# Minibinder mutations against an ASCH domain-containing protein

The target was an ASCH domain-containing protein from Thermoproteota.

Target sequence: MARRRSVQQVEPQTFLMSIRPQFAFQILRGEKKFELRRWIGVPVAPGSVVVIYASGSVKALVGEFLVGRVYHGAPEEVWKQVMMHPSPGVDRDDWPYIRGAKKAMALEVEKVIVYPRQVTLQELRRIIPGWQPPISYKVLREGDPLYELIVKRLRRLAGYDEELGVMEKL

Starting binder sequence: MSIKERIIKKLRKHLKVDKSGKVEYHEQASPDTFVFHLKKSKKDKLWIKSWVRYDPENDEFYLTARRRFIKQ

Co-folded model of the target and the binder:
Amino acid sequence: MARRRSVQQVEPQTFLMSIRPQFAFQILRGEKKFELRRWIGVPVAPGSVVVIYASGSVKALVGEFLVGRVYHGAPEEVWKQVMMHPSPGVDRDDWPYIRGAKKAMALEVEKVIVYPRQVTLQELRRIIPGWQPPISYKVLREGDPLYELIVKRLRRLAGYDEELGVMEKL
Amino acid sequence: MSIKERIIKKLRKHLKVDKSGKVEYHEQASPDTFVFHLKKSKKDKLWIKSWVRYDPENDEFYLTARRRFIKQ
């Protein structure tokens, strides 16, 4: 009984995140090595993938990144951990996004996938009527229309060869 | 035997790494997740990056993700 809960909570998953264009493209260009977030109660495990919705004036799915290291805790602790890395691509522009939060997290950008064509909000709503980007981030599970109709196809077109959600006891 | 040594032994068995293969600790990705690079045989051109989570409550190890890559 109890073992089933602990196993499921740590599974790498696909997430959808709304990221401001400046930071989104810094990630996709390989300049930003960490994405900082306020904790909203949803854990992100190392090995997860983040689908990027670039907000603001872009309003489109633009790519993905593979999550490497994950730090979480008080904002000051998370900041220190990130700043110990050489060239983390995080500076004064990032701090306000976690300052004052009870708990924050930092997601290391290990690998990026730039979509060959952006999928705009208009196109998303055409395929999935009423679709809205997340306020911050959310899990994309199997059965989610975005995941099934759009993300899987974009991954295939990008030549993505990964095994996520593997929970093999050693 | 250390946590890392225990994981290496289990990975070699689980992923059938032969005598010529290698399993190397790479980094700790989070408090409970350790990352290894492995090559099943010296003949393989690609490496496998493996994320292993340790559950201290049950003293269990889980392979949670893997990805092939070219090691520099």
């Amino acid at each position: 009984m109890a073992r089933r809960r602990s196993v499921q909570q740590v599974e790498p998953q696909t997430f959808l995140m709304s990221i401001r264009p400046q930071f989104a493209f810094q990630i996709l260009r390989g300049e930003k090595k960490f994405e900082l977030r306020r904790w909203i109660g949803v854990p992100v495990a190392p090995g997860s993938v983040v689908v990027i919705y670039a907000s603001g004036s872009v309003k489109a799915l633009v790519g993905e990144f593979l999550v490497g290291r994950v730090y979480h805790g008080a904002p000051e602790e998370v900041w220190k951990q990130v700043m110990m890395h050489p060239s983390p691509g995080v500076d004064r522009d990032d701090w306000p996004y976690i300052r004052g939060a009870k708990k924050a997290m930092a997601l290391e950008v290990e690998k990026v996938i730039v979509y060959p064509r952006q999928v705009t909000l208009q196109e998303l709503r055409r395929i999935i009527p009423g679709w809205q980007p997340p306020i911050s981030y959310k899990v994309l599970r199997e059965g989610d229309p975005l995941y099934e109709l759009i993300v899987k196809r974009l991954r295939r077109l990008a030549g993505y060869d990964e095994e996520l959600g593997v929970m093999e006891k050693l | 035997m250390s946590i890392k040594e225990r994981i290496i032994k289990k990975l070699r068995k689980h992923l059938k790494v032969d005598k010529s293969g290698k399993v190397e600790y790479h980094e700790q990705a989070s408090p409970d997740t350790f990352v290894f690079h492995l090559k099943k045989s010296k003949k393989d051109k690609l490496w496998i990056k493996s994320w292993v989570r340790y559950d201290p409550e049950n003293d269990e190890f889980y392979l949670t993700a893997r990805r092939r890559f070219i090691k520099q």

All structures were computed rather than measured, so every effect on binding is a prediction.

## 1. T33V

Thr33, in the binder's second strand, rested against target Pro46. With valine there, the candidate came out ahead in the prediction and became the incumbent. Val33 kept the contact, and replacing a hydroxyl with a methyl probably suited the nonpolar proline ring.

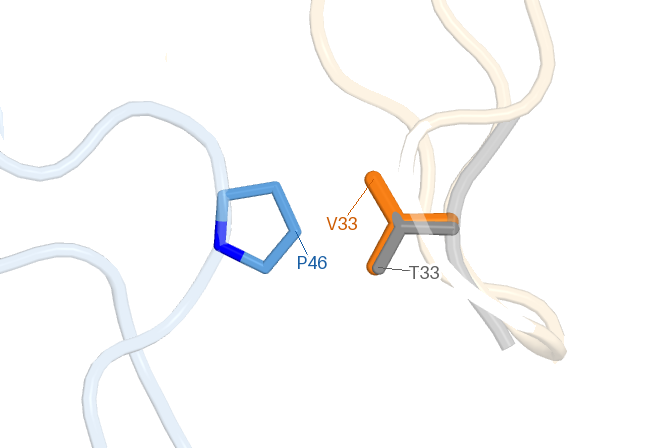
T33V beside target Pro46, with the old side chain in gray, the new one in orange and target residues in blue. Each close-up shows one of several predicted models, with close polar atoms joined by dashes; the text follows the consensus of the predictions, so the two can differ.

## 2. Q28R

Binder Gln28, in the first strand, only grazed target Arg69. The arginine candidate was predicted to bind far worse and had no reliable placement on the target. Repulsion between the two arginines was a possible cause.

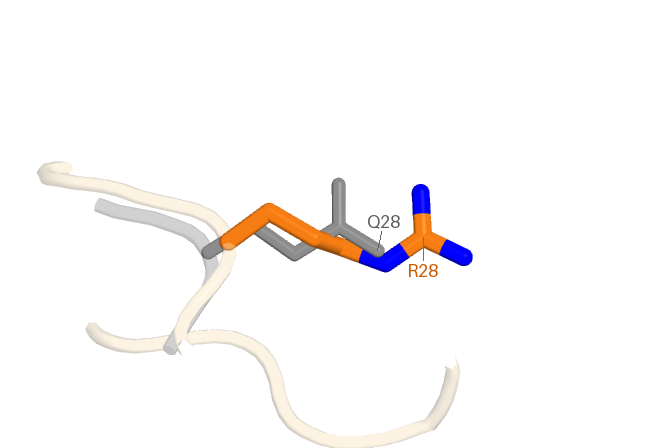
Q28R, with no target residue near enough to be drawn.

## 3. L11H

Leu11, in the binder's helix, lay against target Leu170. Histidine put the candidate behind in the prediction. His11 scarcely reached Leu170, and binder contacts with target Pro46, Arg69 and Val70 disappeared, although binder Arg68 gained a salt bridge to target Asp161. The polar ring probably made a poorer partner for leucine.

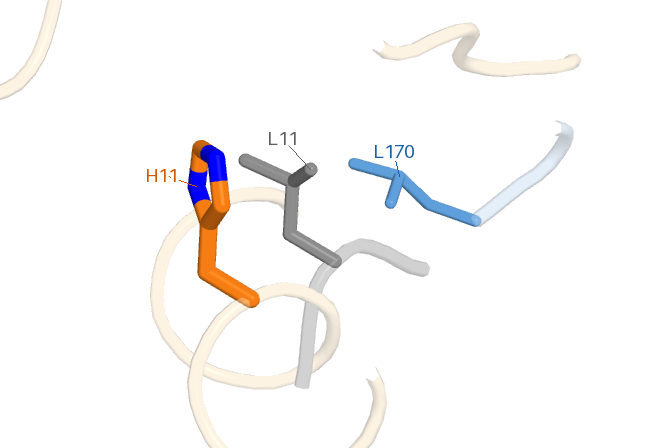
L11H beside target Leu170.

## 4. R67Q

Binder Arg67, in the fourth strand, contacted target Leu66 and formed a salt bridge with target Glu162. Predicted binding was worse with glutamine, and the complex could not be modeled with confidence. The shorter, neutral side chain may have been unable to replace those interactions.

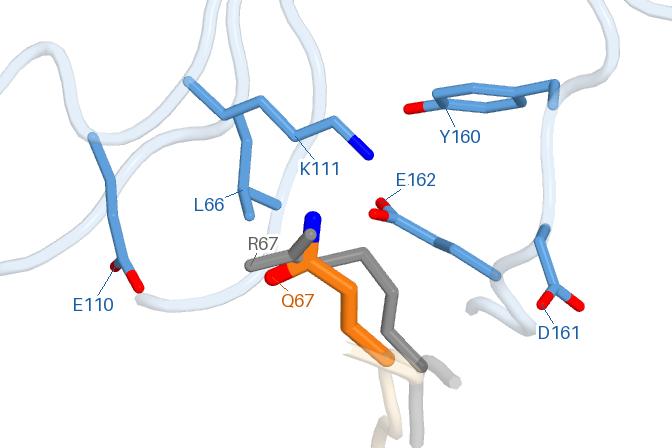
R67Q with target residues including Leu66, Tyr160 and Glu162.

## 5. L63M

Leu63, in the binder's fourth strand, touched target Glu168 and Leu170 and made a backbone hydrogen bond with Glu168. The methionine candidate fell behind in the prediction. It retained that bond and the Leu170 contact, and binder Arg67 gained a hydrogen bond to target Tyr160, but packing against Glu168 was lost. Flexible methionine may have fitted less snugly than branched leucine.

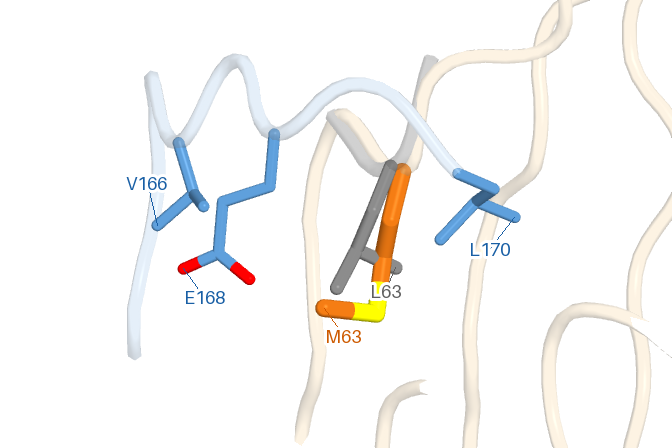
L63M with target Val166, Glu168 and Leu170.

## 6. R67K

This mutation placed lysine at binder Arg67, the partner of target Leu66 and Glu162. The candidate was predicted to bind far worse, with no dependable binding arrangement. Positive charge alone was evidently insufficient. Together with the glutamine result, this suggested that arginine's reach or broad, flat end mattered.

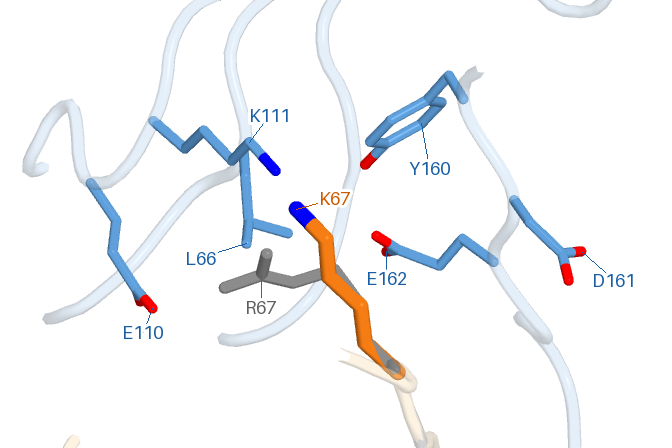
R67K, overlaid on the incumbent's pose, with target residues including Leu66 and Glu162.

## 7. V52F

Binder Val52, in the third strand, was another neighbor of target Leu170. Phenylalanine left the candidate far behind in the prediction, and its position on the target was uncertain. The ring was probably too bulky for a space shared with binder Leu11 and Leu63.

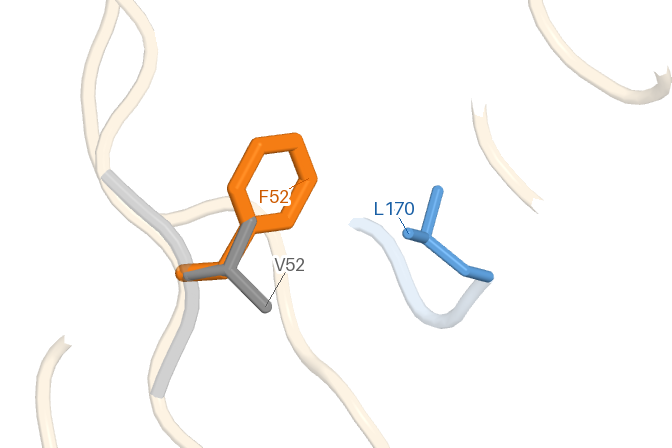
V52F beside target Leu170.

## 8. E27Y

Glu27, in the binder's first strand, formed a salt bridge with target Arg69 but also sat near target Glu108 and Glu110. The tyrosine candidate was predicted to bind better and replaced the incumbent. Tyr27 lay across target Gly68, Arg69 and Glu110 and hydrogen-bonded to Glu110. Broader packing and relief from like-charge repulsion probably outweighed the lost salt bridge.

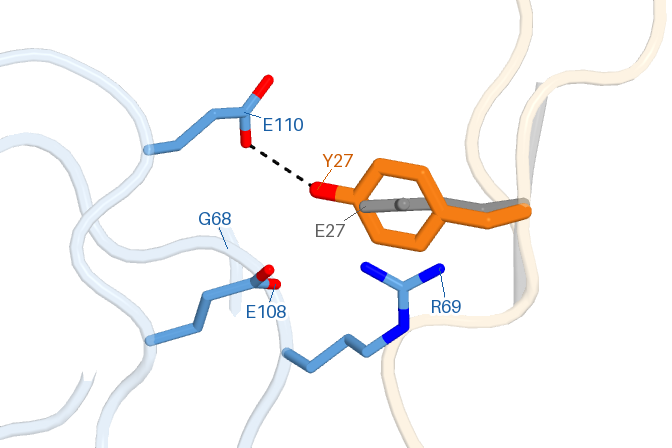
E27Y with target Gly68, Arg69, Glu108 and Glu110.

## 9. K10R, V52N, E60D and F61L

Binder Lys10, Val52 and Phe61 all touched target Leu170, with Phe61 also bonding to its backbone, while binder Glu60 formed a salt bridge with target Lys169. Mutating all four gave far worse predicted binding and no trustworthy model of the complex. Polar asparagine and smaller leucine may have eroded the nonpolar surface around Leu170, but no single mutation could be blamed.

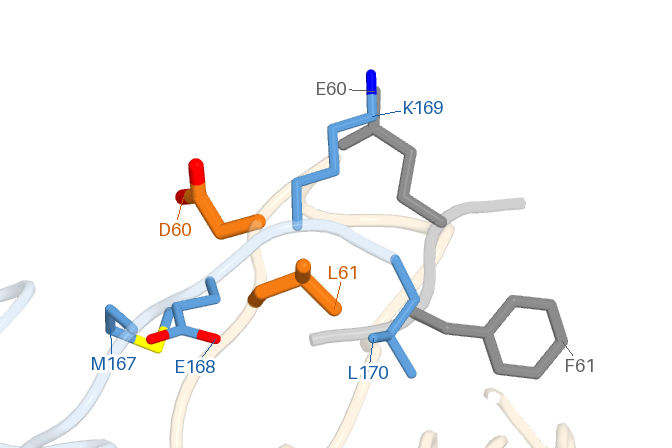
F61L and E60D, overlaid on the incumbent's pose, with target Met167, Glu168, Lys169 and Leu170.

## 10. A29G

Binder Ala29, in the first strand, touched target Pro46 and made a backbone hydrogen bond with target Val70. Glycine came out ahead in the prediction and was carried forward. The Val70 bond survived, and binder Ser30 took over the Pro46 contact. Binder Thr64 also gained a backbone bond to target Gly165, and binder Ala65 reached target Leu164. Removing the methyl may have let the strands settle more closely.

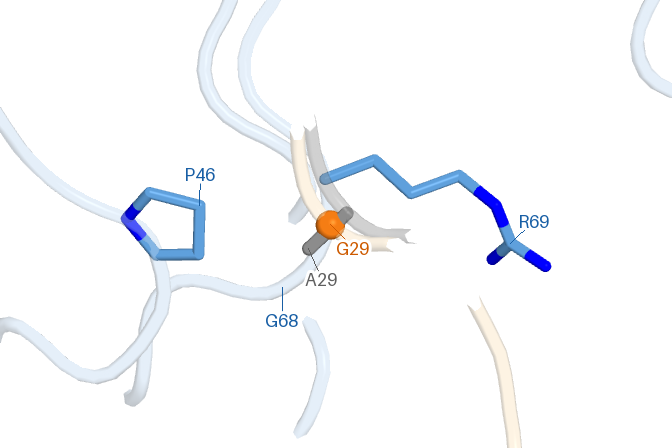
A29G with target Pro46, Gly68 and Arg69.

## 11. K49Y, R53K, L63A and R66I

In the binder's third strand, Lys49 formed a salt bridge with target Glu110, and Arg53 touched target Gln9. In its fourth, Leu63 contacted target Glu168 and Leu170, while Arg66 formed salt bridges with target Glu163 and Glu168. The combined candidate finished far behind in the prediction and could not be placed reliably. Losing charge pairs and leucine's bulk together was a plausible cause, though the individual effects were unresolved.

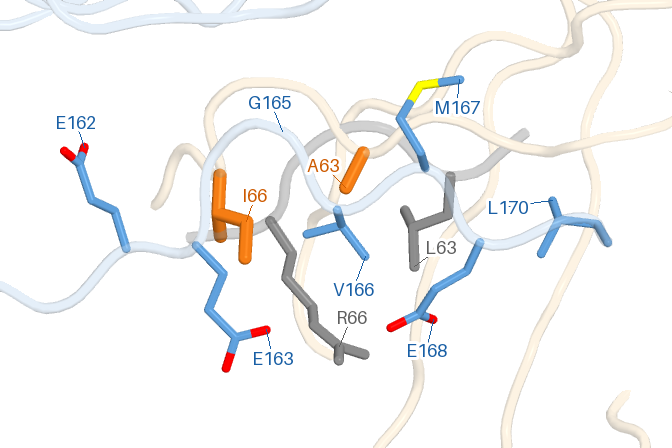
L63A and R66I, overlaid on the incumbent's pose, with target residues including Glu163, Glu168 and Leu170.

## 12. W51F

Trp51, in the binder's third strand, covered target Pro46, Gly47 and Leu66. Phenylalanine left predicted binding about the same, and the incumbent stayed. Phe51 reached the same residues, suggesting that a single ring sufficed. Elsewhere, binder Ala65 lost contact with target Leu164, and binder Arg67 no longer sat near the like-charged target Lys111.

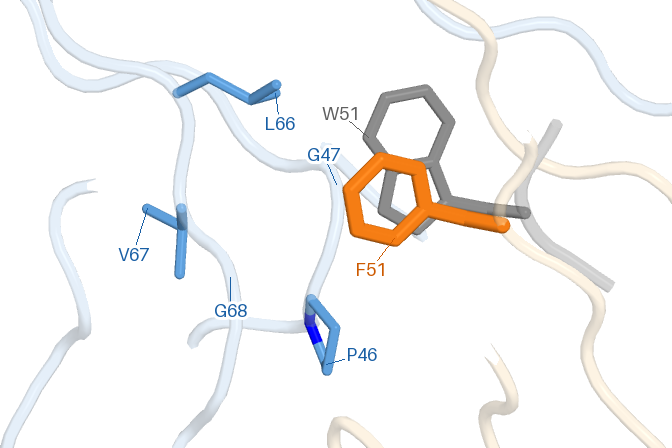
W51F with target residues including Pro46, Gly47 and Leu66.

## 13. K10R, E57M, E60M and R68E

Binder Lys10 touched target Leu170, and Glu57, in a binder loop, brushed target Ser6. Binder Glu60 formed a salt bridge with target Lys169, as did binder Arg68 with target Asp161 and Glu163. The candidate was predicted to bind worse. Arg10 added a hydrogen bond to the Leu170 backbone and Met60 still touched Lys169, but Met57 and Glu68 made no lasting contact. The lost salt bridges, including a charge reversal beside an acidic loop, may together have explained the decline.

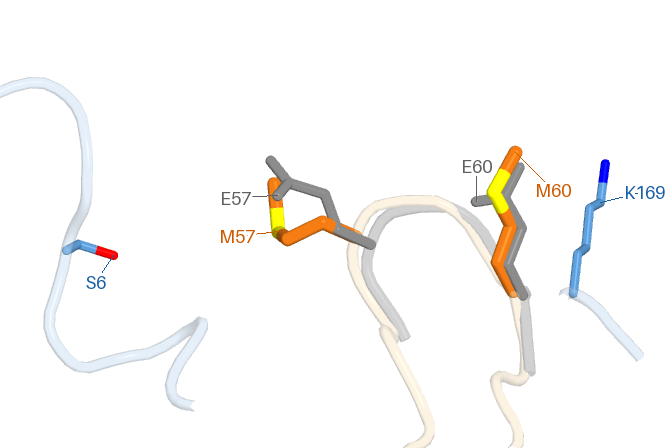
E60M and E57M with target Ser6 and Lys169.

## 14. H14V

His14, in the binder's helix, hydrogen-bonded to target Glu168 and lay against both it and target Leu170. The valine candidate was roughly level in the prediction and was not retained. Val14 touched only Leu170, while binder Leu63 lost its packing on Glu168 and binder Arg66 its salt bridge there. Those Glu168 interactions therefore appeared dispensable.

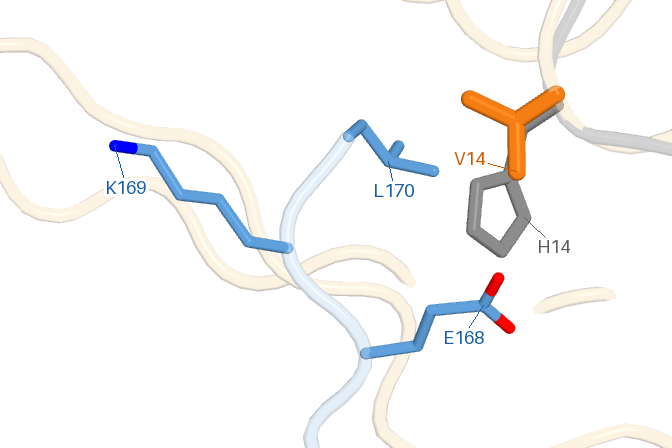
H14V with target Glu168, Lys169 and Leu170.

## 15. H26M, W51F, Y62W and R66A

Binder His26 grazed target Glu110, Trp51 covered target Pro46, Gly47 and Leu66, and Tyr62 lay against target Met167 and Lys169. Binder Arg66 had salt bridges to target Glu163 and Glu168 and a backbone bond to Glu163. This candidate came out ahead in the prediction, and all four mutations entered the incumbent.

Trp62 spanned target Met167, Glu168 and Lys169, Phe51 kept the earlier contacts, Met26 made no stable contact, and Ala66 hardly reached Glu163. Binder Lys49 gained packing on target Glu110, while some fourth-strand contacts with target Leu164, Gly165 and Glu168 lapsed. The larger ring at position 62 may have helped, but only W51F had been tested alone, with little effect.

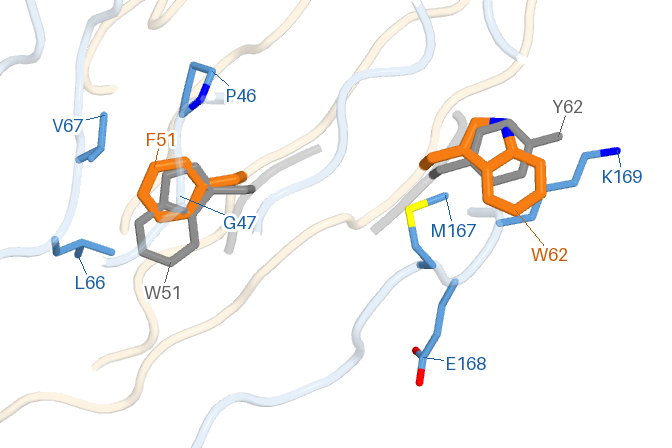
Y62W and W51F with target residues including Pro46, Leu66, Met167 and Lys169.

## 16. F51M

Binder Phe51 rested on target Pro46, Gly47 and Leu66. With methionine, the candidate was predicted to bind far worse. Met51 no longer reached Leu66, binder Arg67 traded its packing on target Tyr160 for contacts with Gly47, and binder Leu63 lost a backbone bond to target Met167. Since tryptophan and phenylalanine had performed alike, this patch probably favored a flat aromatic face.

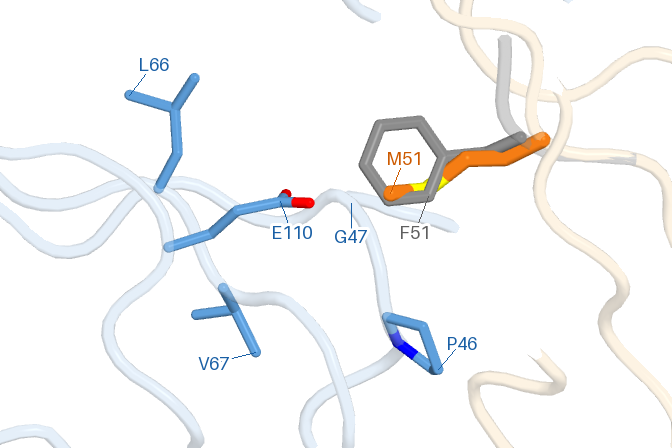
F51M with target residues including Pro46, Gly47 and Leu66.

## 17. S20T

Ser20, in a binder loop, had no consistent contact with the target. Threonine made essentially no difference to the prediction, so the incumbent stood. Thr20 likewise made no lasting contact, which probably explained why the added methyl mattered little.

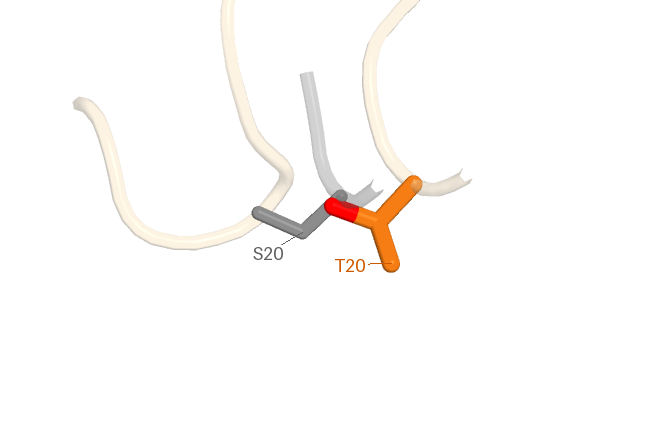
S20T, with no target residue within drawing range.

## 18. R67Y

Binder Arg67 now lay against target Leu66 and Tyr160 and hydrogen-bonded to the latter. The tyrosine candidate drew about even in the prediction and was not adopted. Tyr67 contacted target Val49, Leu66, Tyr160 and Glu163 and hydrogen-bonded to the backbone of target Gly47. A long side chain with a flat, hydrogen-bonding end seemed to matter more than charge, although glutamine and lysine had been tested in an earlier incumbent.

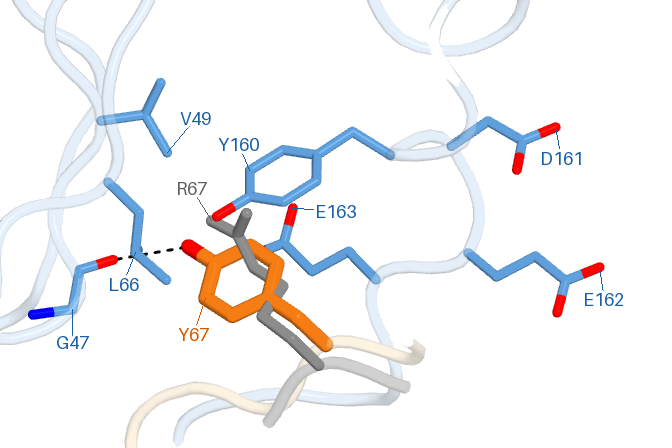
R67Y with target residues including Gly47, Val49, Leu66, Tyr160 and Glu163.

## The overall best design

Candidate 15 was the best design, carrying H26M, E27Y, A29G, T33V, W51F, Y62W and R66A. It was predicted to bind far better than the starting binder, and its interface was modeled with confidence.

Final binder sequence: MSIKERIIKKLRKHLKVDKSGKVEYMYQGSPDVFVFHLKKSKKDKLWIKSFVRYDPENDEFWLTAARRFIKQ

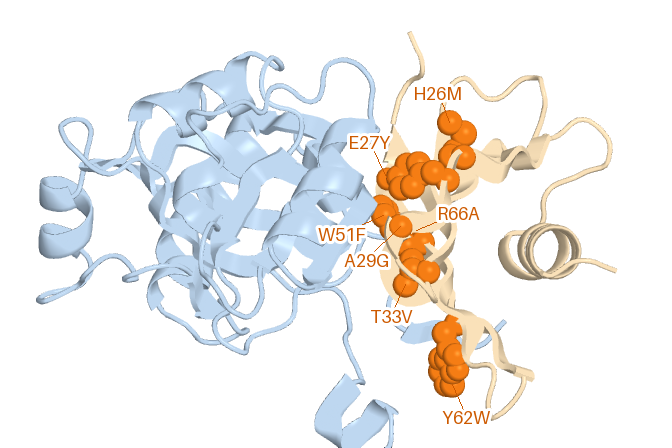
The final complex, with the target in pale blue, the binder in pale orange and side chains that differ from the start as orange spheres.

## What the predictions favored

The preferred binder paired backbones with the target in two places: binder Phe61 and Leu63 with target Met167, Glu168 and Leu170, and binder Gly29 with target Val70. Around target Leu170, the predictions favored nonpolar side chains of the existing size at binder Leu11, Val52 and Leu63. Near target Pro46, they favored an aromatic ring at binder position 51, valine at 33 and glycine at 29.

At binder position 27, tyrosine suited the mixed charges of target Arg69 and Glu110 better than glutamate. Position 67 accepted arginine or tyrosine beside target Leu66 and Tyr160. Binder Trp62 and the salt bridges from binder Lys49 to target Glu110 and binder Glu60 to target Lys169 belonged to the best design, but were never tested individually.

The predictions argued against histidine at binder position 11, arginine at 28, phenylalanine at 52, methionine at 51 or 63, and glutamine or lysine at 67. Overall, they favored well-fitted shape over simply preserving charge.